# Minibinder variants against bacterial DNA polymerase subunit beta

An aspartate on a β-strand marks this site, with other acidic residues on one side of it and a hydrophobic surface bordered by arginines on the other. The target is bacterial DNA polymerase subunit beta, possibly a single domain of it, and the binder is a 64-residue minibinder with two helices joined by a loop. All structures and binding outcomes here are computational predictions, not experimental measurements.

Target sequence: MEQIQEFCQRWQVTEFALFGSVLRDDFRTDSDIDILITFSPTAKRGLTETLQMRDELQAIFNRPVDLIVKAAIERSENWLRRKNILESAQVIYAA

Starting binder sequence: SIAYLIELLGKFLDVVGSYIYEFEAGKFNSEEEIKLLIKAIAEEYRKRLREAIKYLEEEKKKNQ

Predicted structure:
């Protein structure tokens, strides 16, 4: 928890949520961590920053991560996937 | 299982979709940055997919 809070403060994350198998009983030790993230409007992101964020999260969780921007899902044409992800996500950090 | 492979491909598309959305919203400095990022992510997911397939093949051998 403290590692996630520190990450979110450094990278200007306003909301950090988990979804997918990490919330289910079929979560395995080799399962990916699915992350739904929202950034401050002023956060700068580029190639280097994005790769570094992914590396840091993979070290925190000790497994591969799927880092997905919430706004992109909110605009998805797949309404069922959008609904399932947004309704099942568990927010673990909010600024 | 095969369901895991399908799920992994779906996650790859969601991740790429996030970067395309952010590029369209002006969050990246150049088209070249997004191309390099997508290439790096695609290579990562290719490795994850290859390892998942290898794991499934080894599981079959253990169950013989």
């Amino acid at each position: 928890m403290e590692q996630i809070q520190e990450f979110c403060q450094r990278w200007q994350v306003t909301e950090f949520a988990l979804f997918g198998s990490v919330l289910r009983d079929d979560f395995r030790t080799d399962s990916d961590i699915d992350i739904l993230i929202t950034f401050s409007p002023t956060a700068k992101r580029g190639l280097t920053e994005t790769l570094q964020m992914r590396d840091e999260l993979q070290a925190i969780f000790n497994r591969p991560v799927d880092l997905i921007v919430k706004a992109a899902i909110e605009r998805s044409e797949n309404w069922l996937r959008r609904k399932n992800i947004l309704e099942s996500a568990q927010v673990i950090y909010a600024a | 299982s095969i369901a895991y492979l399908i799920e992994l491909l779906g996650k790859f598309l969601d991740v790429v979709g996030s970067y395309i959305y952010e590029f369209e919203a002006g969050k990246f400095n150049s088209e070249e940055e997004i191309k390099l990022l997508i290439k790096a992510i695609a290579e990562e997911y290719r490795k994850r997919l290859r390892e998942a397939i290898k794991y499934l093949e080894e599981e079959k051998k253990k169950n013989q």

The aspartate is target D66. In the starting model, binder K11 and R48 form salt bridges with it, and binder Y45 adds a hydrogen bond. Binder helix 1 crosses the target strand at I68 and V69, while helix 2 lies against the target helix carrying L47, T50, L51 and R54. Every mutation is in the binder. Each variant is compared with the parent sequence, the best design up to that point.

Variant 1. D14K/E22M/R48P ranks lower than the starting sequence, which stays the parent. All three original residues make salt bridges: D14 with target R81, E22 with target R45, and R48 with target D32 and D66. The variant cannot be placed reliably on the target. Lost charge pairing and a proline inside helix 2 are both plausible causes, but their effects cannot be separated.

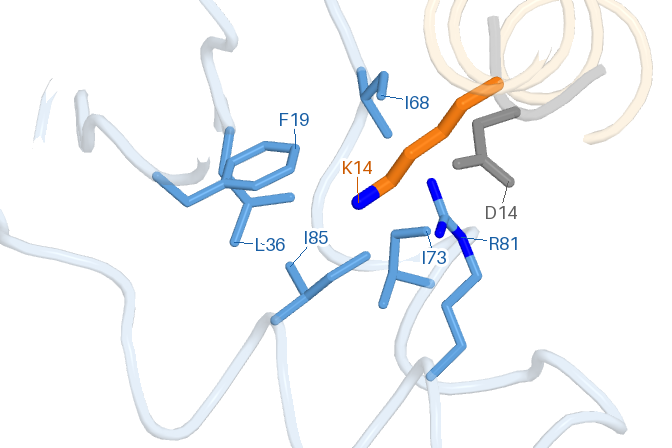
D14K is laid onto the parent's pose near target I68, I73 and R81, with the old side chain gray, the new one orange and target residues blue. The close-ups each come from a single predicted structure, whose polar contacts are dashed; the text counts only contacts that most of the models share.

Variant 2. Y21N/L37V is expected to reduce affinity and is not kept. In the parent, Y21 on helix 1 covers target A71, A72 and R75, and L37 on helix 2 rests against target L47, T50 and L51. Both replacements are smaller and probably bury less surface, although the model gives no dependable binding geometry to check this.

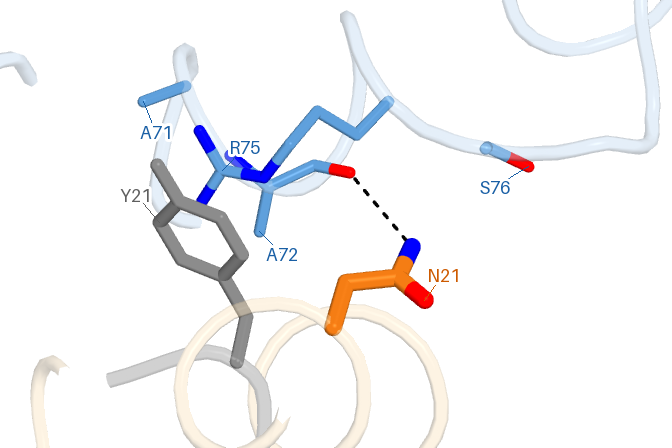
Y21N is shown beside target A71, A72, R75 and S76.

Variant 3. With Y21F/E22K, predicted affinity decreases, and the parent is unchanged. Phenylalanine keeps the ring at position 21 and loses only the hydroxyl. Lysine reverses the charge of E22, which pairs with target R45 and touches target V69. Repulsion from that arginine seems the likelier problem, but the variant's placement is uncertain and neither mutation is tested alone.

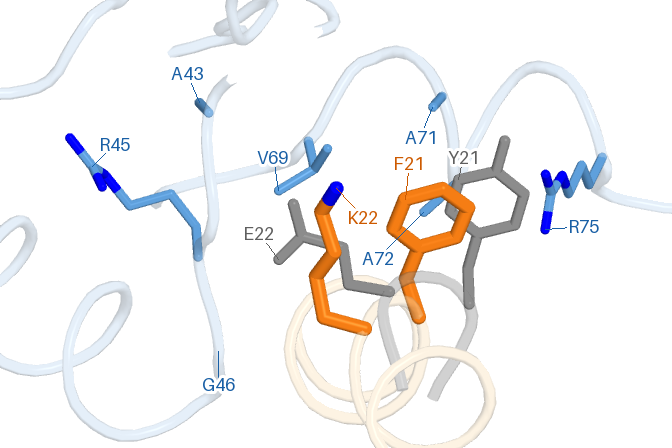
Y21F/E22K appears with target R45, V69, A71, A72 and R75.

Variant 4. I41V is predicted to be neutral and is not carried forward. I41 on helix 2 lies against target R54, which the shorter valine only grazes. Elsewhere, binder Y21 picks up contact with target V69. Either the extra methyl group of isoleucine contributes little, or the new contact offsets its loss.

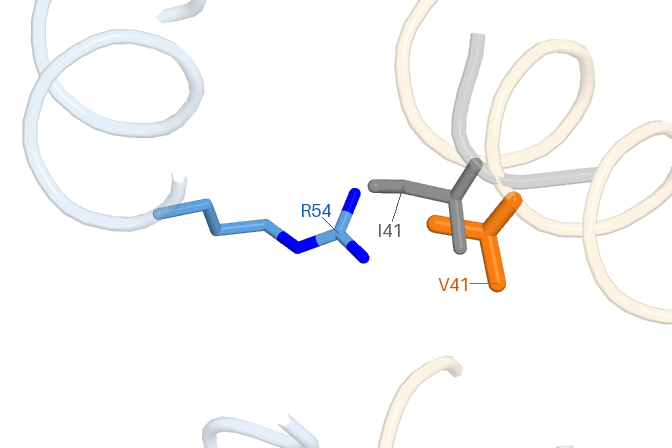
I41V is shown next to target R54.

Variant 5. S18I is predicted to be deleterious, so serine stays. S18 on helix 1 sits against target I68 and V69 and hydrogen bonds to the V69 backbone. The isoleucine variant has no well-defined pose. A bulky, branched side chain with no hydroxyl cannot supply the same bond, and it may hold the helix away from the strand.

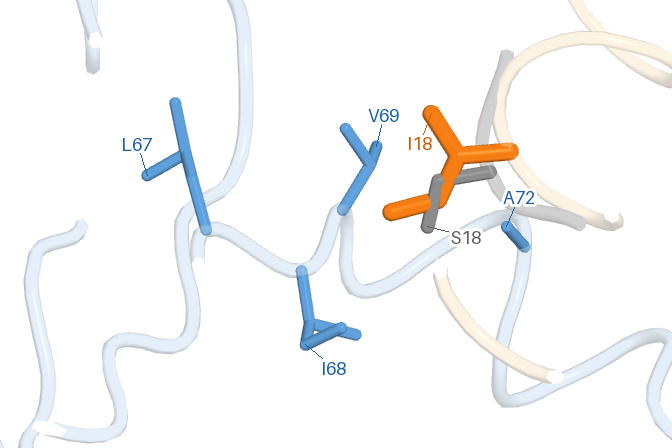
S18I is drawn with target L67, I68, V69 and A72.

Variant 6. Y4H/I41Y ranks about level with the parent sequence, which is retained. Y4 only brushes target R28 and D32, and histidine makes no lasting contact. At position 41, tyrosine trades packing against target R54 for a hydrogen bond to target D66. Meanwhile, binder Y45 loses its own bond to D66, binder Y19 leaves target T50, and binder Y21 reaches target V69. The gains and losses appear to cancel.

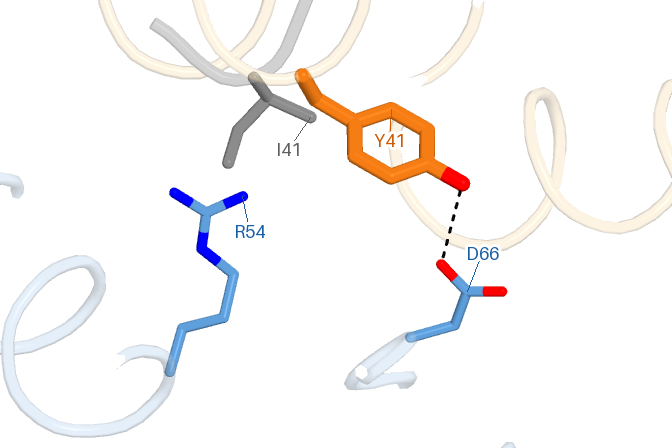
I41Y is shown with target R54 and D66.

Variant 7. V15T is expected to enhance affinity and enters the parent sequence. V15 on helix 1 packs against target D66 and I68, whereas threonine makes only glancing contact with these and with target R54 and L67. The new interactions come from binder Y19, one turn along the helix, which now hydrogen bonds to target R54 and the L67 backbone and touches target V69. Threonine is close to valine in shape but polar, so it may suit the charged surroundings better and let the tyrosine settle differently.

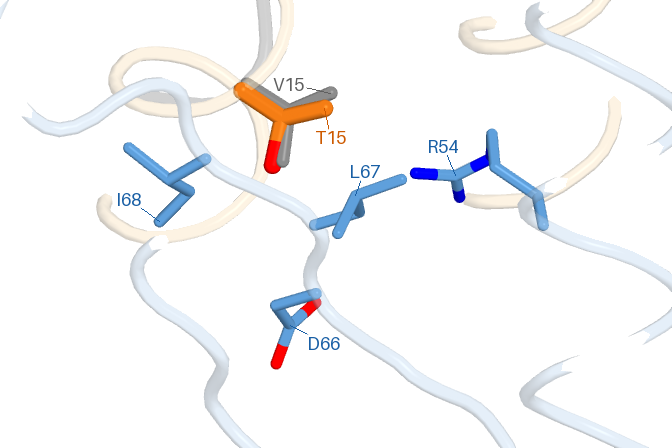
V15T appears among target R54, D66, L67 and I68.

Variant 8. E44D ranks lower than the new parent and is dropped. E44 on helix 2 forms a salt bridge with target R54. Aspartate has the same charge but is one methylene shorter, so it may fail to reach, and it also favors helices less. Without a reliable pose for the variant, both explanations remain inferences.

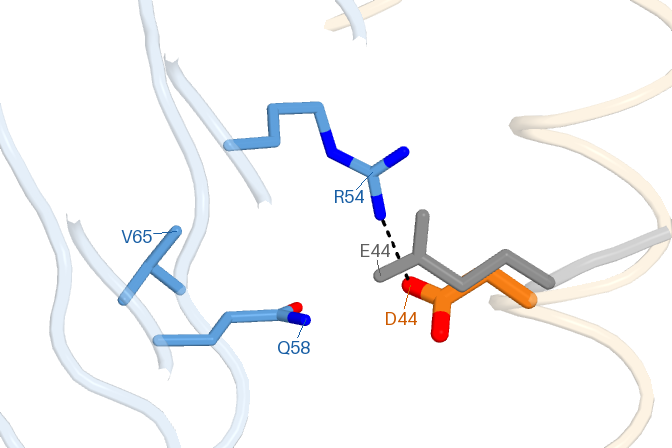
E44D is shown near target R54, Q58 and V65.

Variant 9. E7Q/L36F is predicted to be strongly damaging, and neither mutation is kept. In the parent, E7 on helix 1 has only marginal contact with target R24, while L36 on helix 2 packs against target L47. The variant does not dock convincingly. A rigid ring may fit poorly where leucine sits, but this pair alone cannot show which change matters.

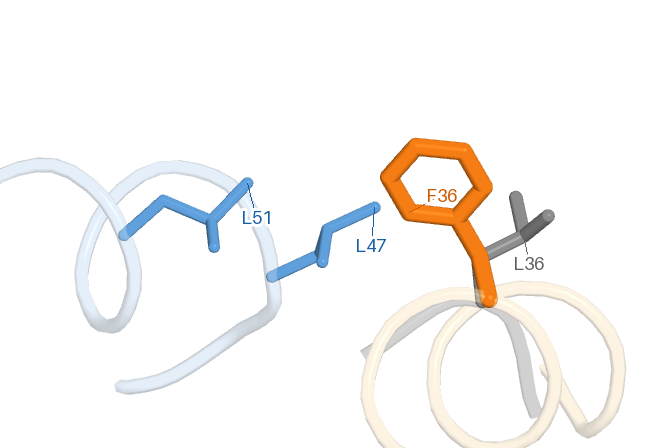
L36F is drawn beside target L47 and L51.

Variant 10. For K11R/E44D, predicted affinity decreases sharply, and the parent stands. K11 on helix 1 forms salt bridges across the target's acidic cluster of D32, D34 and D66, and E44 pairs with target R54. The new side chains cannot be placed with confidence. The drop exceeds that for E44D alone, suggesting that arginine's broad guanidinium group fits the cluster less well than lysine's compact amine, at least in this combination.

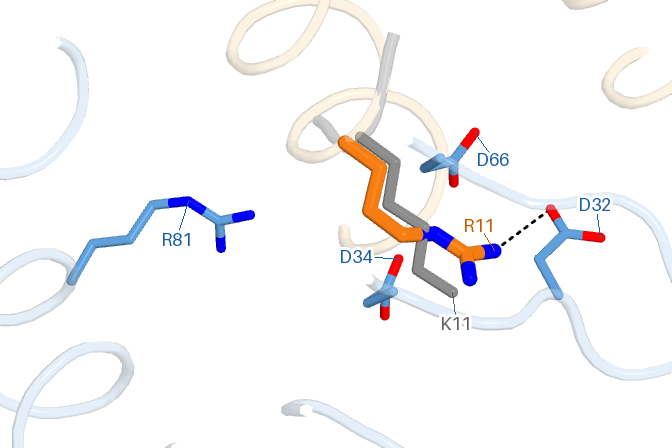
K11R is shown with target D32, D34, D66 and R81.

Variant 11. D14A/Y45F ranks far lower and is discarded. Alanine removes the carboxylate of D14, which pairs with target R81, and much of the side chain that touches target I68. Phenylalanine removes the hydroxyl through which Y45 bonds to target D66. No trustworthy complex emerges, and the loss cannot be assigned to either mutation.

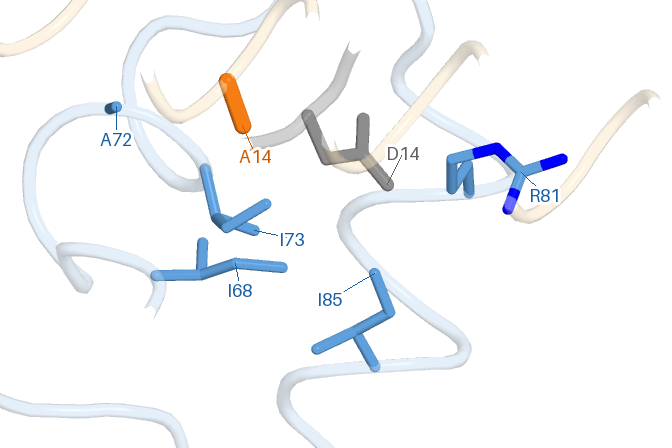
D14A appears near target I68, I73, R81 and I85.

Variant 12. S18N is expected to reduce affinity greatly, and the parent keeps S18. Asparagine can form hydrogen bonds, yet like isoleucine it leaves the binding mode unresolved. Polarity alone therefore seems insufficient here. The close approach to target I68 and the V69 backbone probably calls for a side chain as short as serine's.

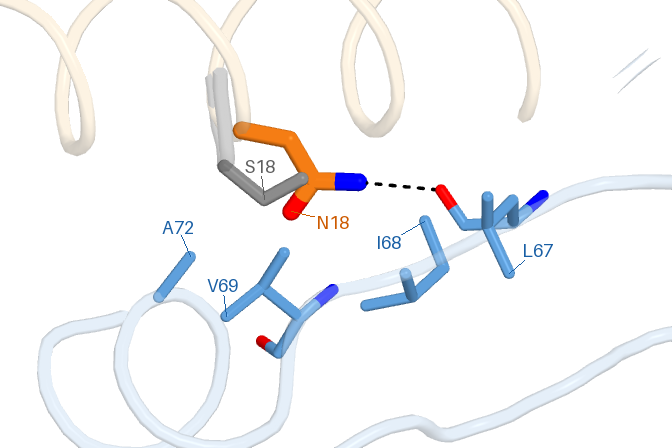
S18N is shown against target L67, I68, V69 and A72.

Variant 13. L36F on its own is predicted to be deleterious and is not adopted. The parent's leucine contacts target L47, and with phenylalanine the model finds no clear pose, consistent with a poor fit for the ring. The penalty is smaller than in variant 9, which suggests that E7Q adds to the damage there despite the slight contact E7 makes.

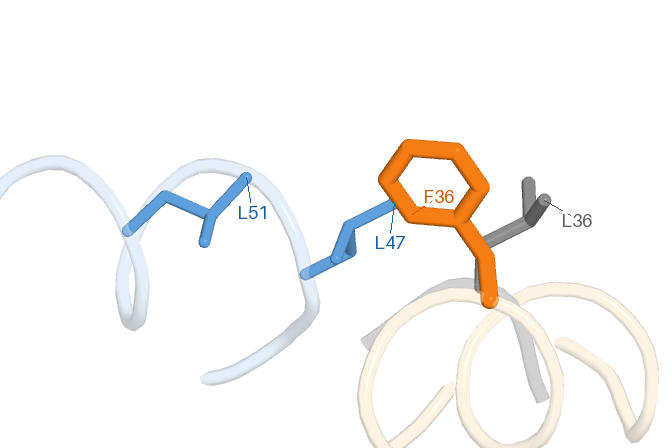
L36F is shown with target L47 and L51.

Variant 14. L37H ranks far below the parent, so leucine remains. L37 meets the largely nonpolar patch of target L47, T50 and L51. Histidine's contacts cannot be read from the uncertain model, but burying a polar imidazole on this surface would probably cost more in lost hydration than it returns in packing.

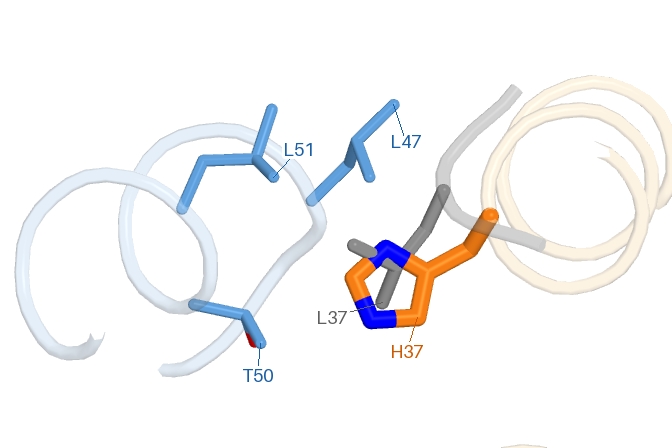
L37H is drawn next to target L47, T50 and L51.

Variant 15. Y45A is predicted to be advantageous and is carried forward. The hydrogen bond from Y45 on helix 2 to target D66 disappears, alanine makes no persistent contact, and the binder shifts on the target. Binder Y19 now packs against target L47 and L51, and binder D14 against target I73. Binder K11 gives up its salt bridge to target D32 and its packing against D34 and D66. Removing the large ring may allow a better overall fit, an option that the phenylalanine of variant 11 would not offer.

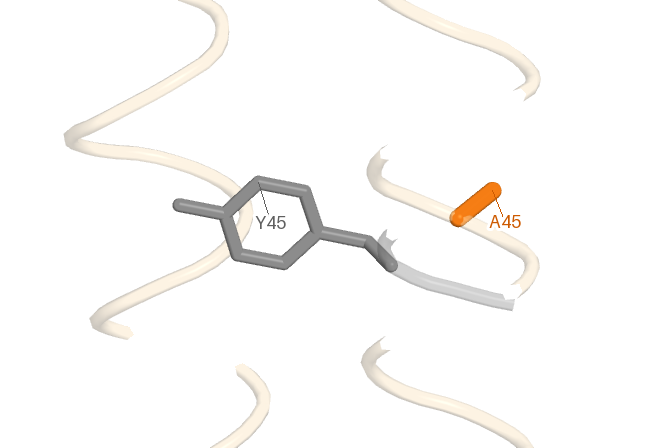
Y45A is shown with the old binder laid onto the new pose and no target residue close enough to draw.

Variant 16. With F28D/E51Q, predicted affinity increases, and both mutations join the parent sequence. Loop position 28 has no stable target contact before or after. On helix 2, E51 lies close to the like-charged target D32, and the neutral glutamine touches that residue lightly. Binder E33 gains a hydrogen bond to the target T48 backbone, and the packing of binder S18 moves from target I68 to V69. Relief of repulsion is a reasonable explanation, though F28D may also contribute.

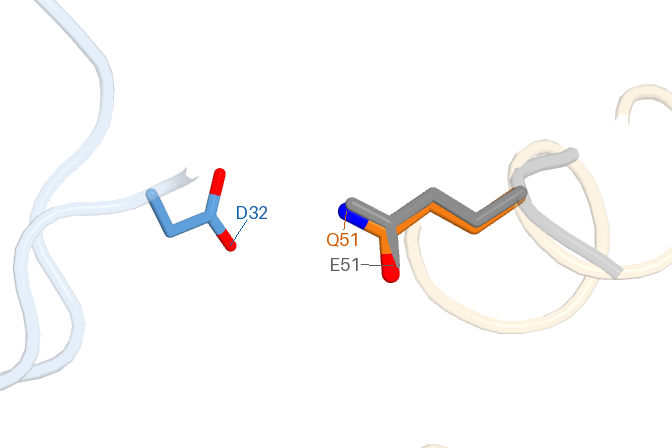
E51Q appears beside target D32.

Variant 17. G10Q/K61R/K62R is predicted to be beneficial and becomes the parent. G10 on helix 1 scarcely reaches target R81, whereas glutamine packs against it and should also favor the helix more. Positions 61 and 62, at the end of helix 2, make no sustained contact as either lysine or arginine. Binder E24 gains a salt bridge with target R75, while binder S18 loses its packing against target V69. The contacts point toward G10Q, but its effect is not isolated.

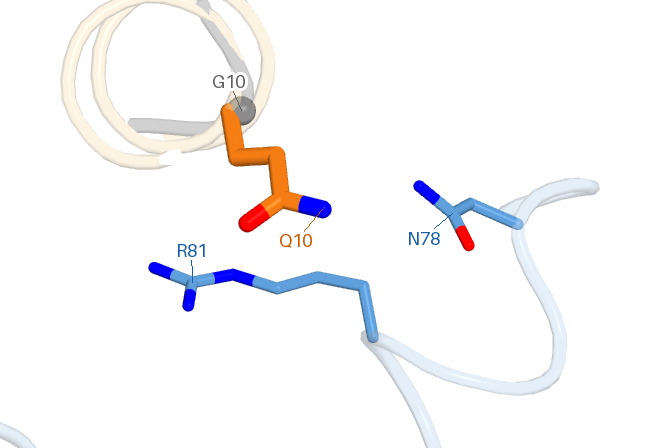
G10Q is shown with target N78 and R81.

Variant 18. S18L ranks lower and is not kept. Leucine packs against target T50 and V69 but gives up serine's hydrogen bond to the V69 backbone. Binder Y21 and E22 both lose contact with V69, and binder D14 moves from target I73 to I68. Binder K11 gains a salt bridge to target D66, while binder E7 comes near the like-charged target D34. The added nonpolar contact apparently does not repay the lost bond and the rearranged neighbors.

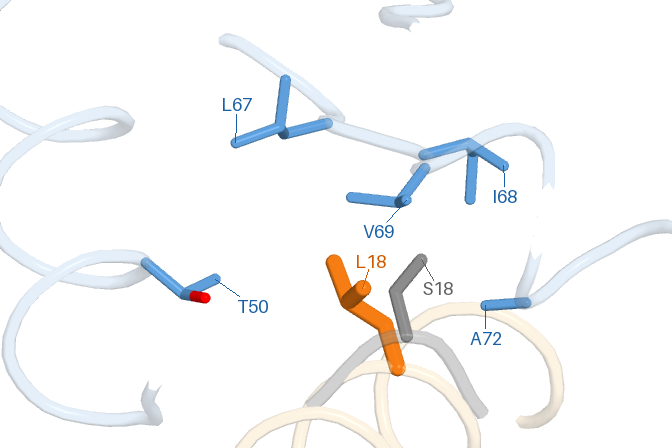
S18L is drawn with target T50, L67, I68, V69 and A72.

The best design overall is variant 17, which carries G10Q/V15T/F28D/Y45A/E51Q/K61R/K62R relative to the start. It ranks far higher than the starting sequence, and its interface is modeled with confidence.

Final binder sequence: SIAYLIELLQKFLDTVGSYIYEFEAGKDNSEEEIKLLIKAIAEEARKRLRQAIKYLEEEKRRNQ

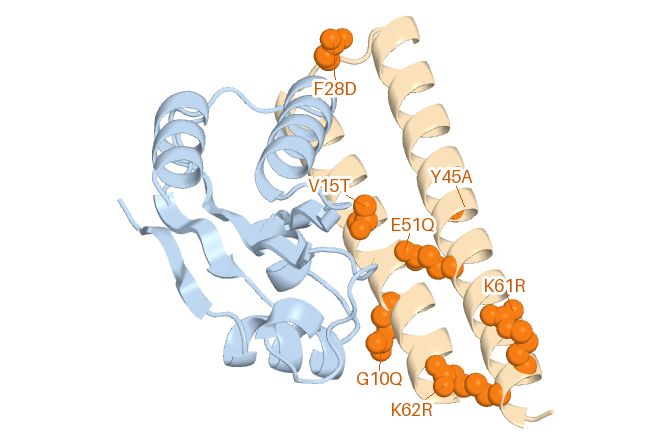
The whole final complex is shown with the target pale blue, the binder pale orange and the side chains that differ from the start as orange spheres.

On binder helix 1, the predictions favor small polar residues facing the target strand: threonine at 15, and serine at 18 to bond with the target V69 backbone. Tyrosines supply the broader packing, Y19 against target L47, T50 and L51 with a hydrogen bond to R54, and Y21 against target V69, A71, A72 and R75. Acidic side chains at 14, 22 and 24 pair with target R81, R45 and R75, respectively, and binder Q10 also leans on R81. Support for these last four positions comes from modeled contacts and combined mutations only.

On helix 2, the predictions favor leucines at 36 and 37 for the patch around target L47, and alanine over tyrosine at 45, while position 41 tolerates some change. The target's acidic cluster of D32, D34 and D66 is best met by positive or neutral side chains, here binder K47, R48 and Q51, together with K11 from helix 1. The models argue against larger residues at 18, phenylalanine at 36, histidine at 37 and combinations that break the salt bridges. Even mutations that preserve charge call for caution, since shortening E44 lowers predicted affinity in the pose where it pairs with target R54.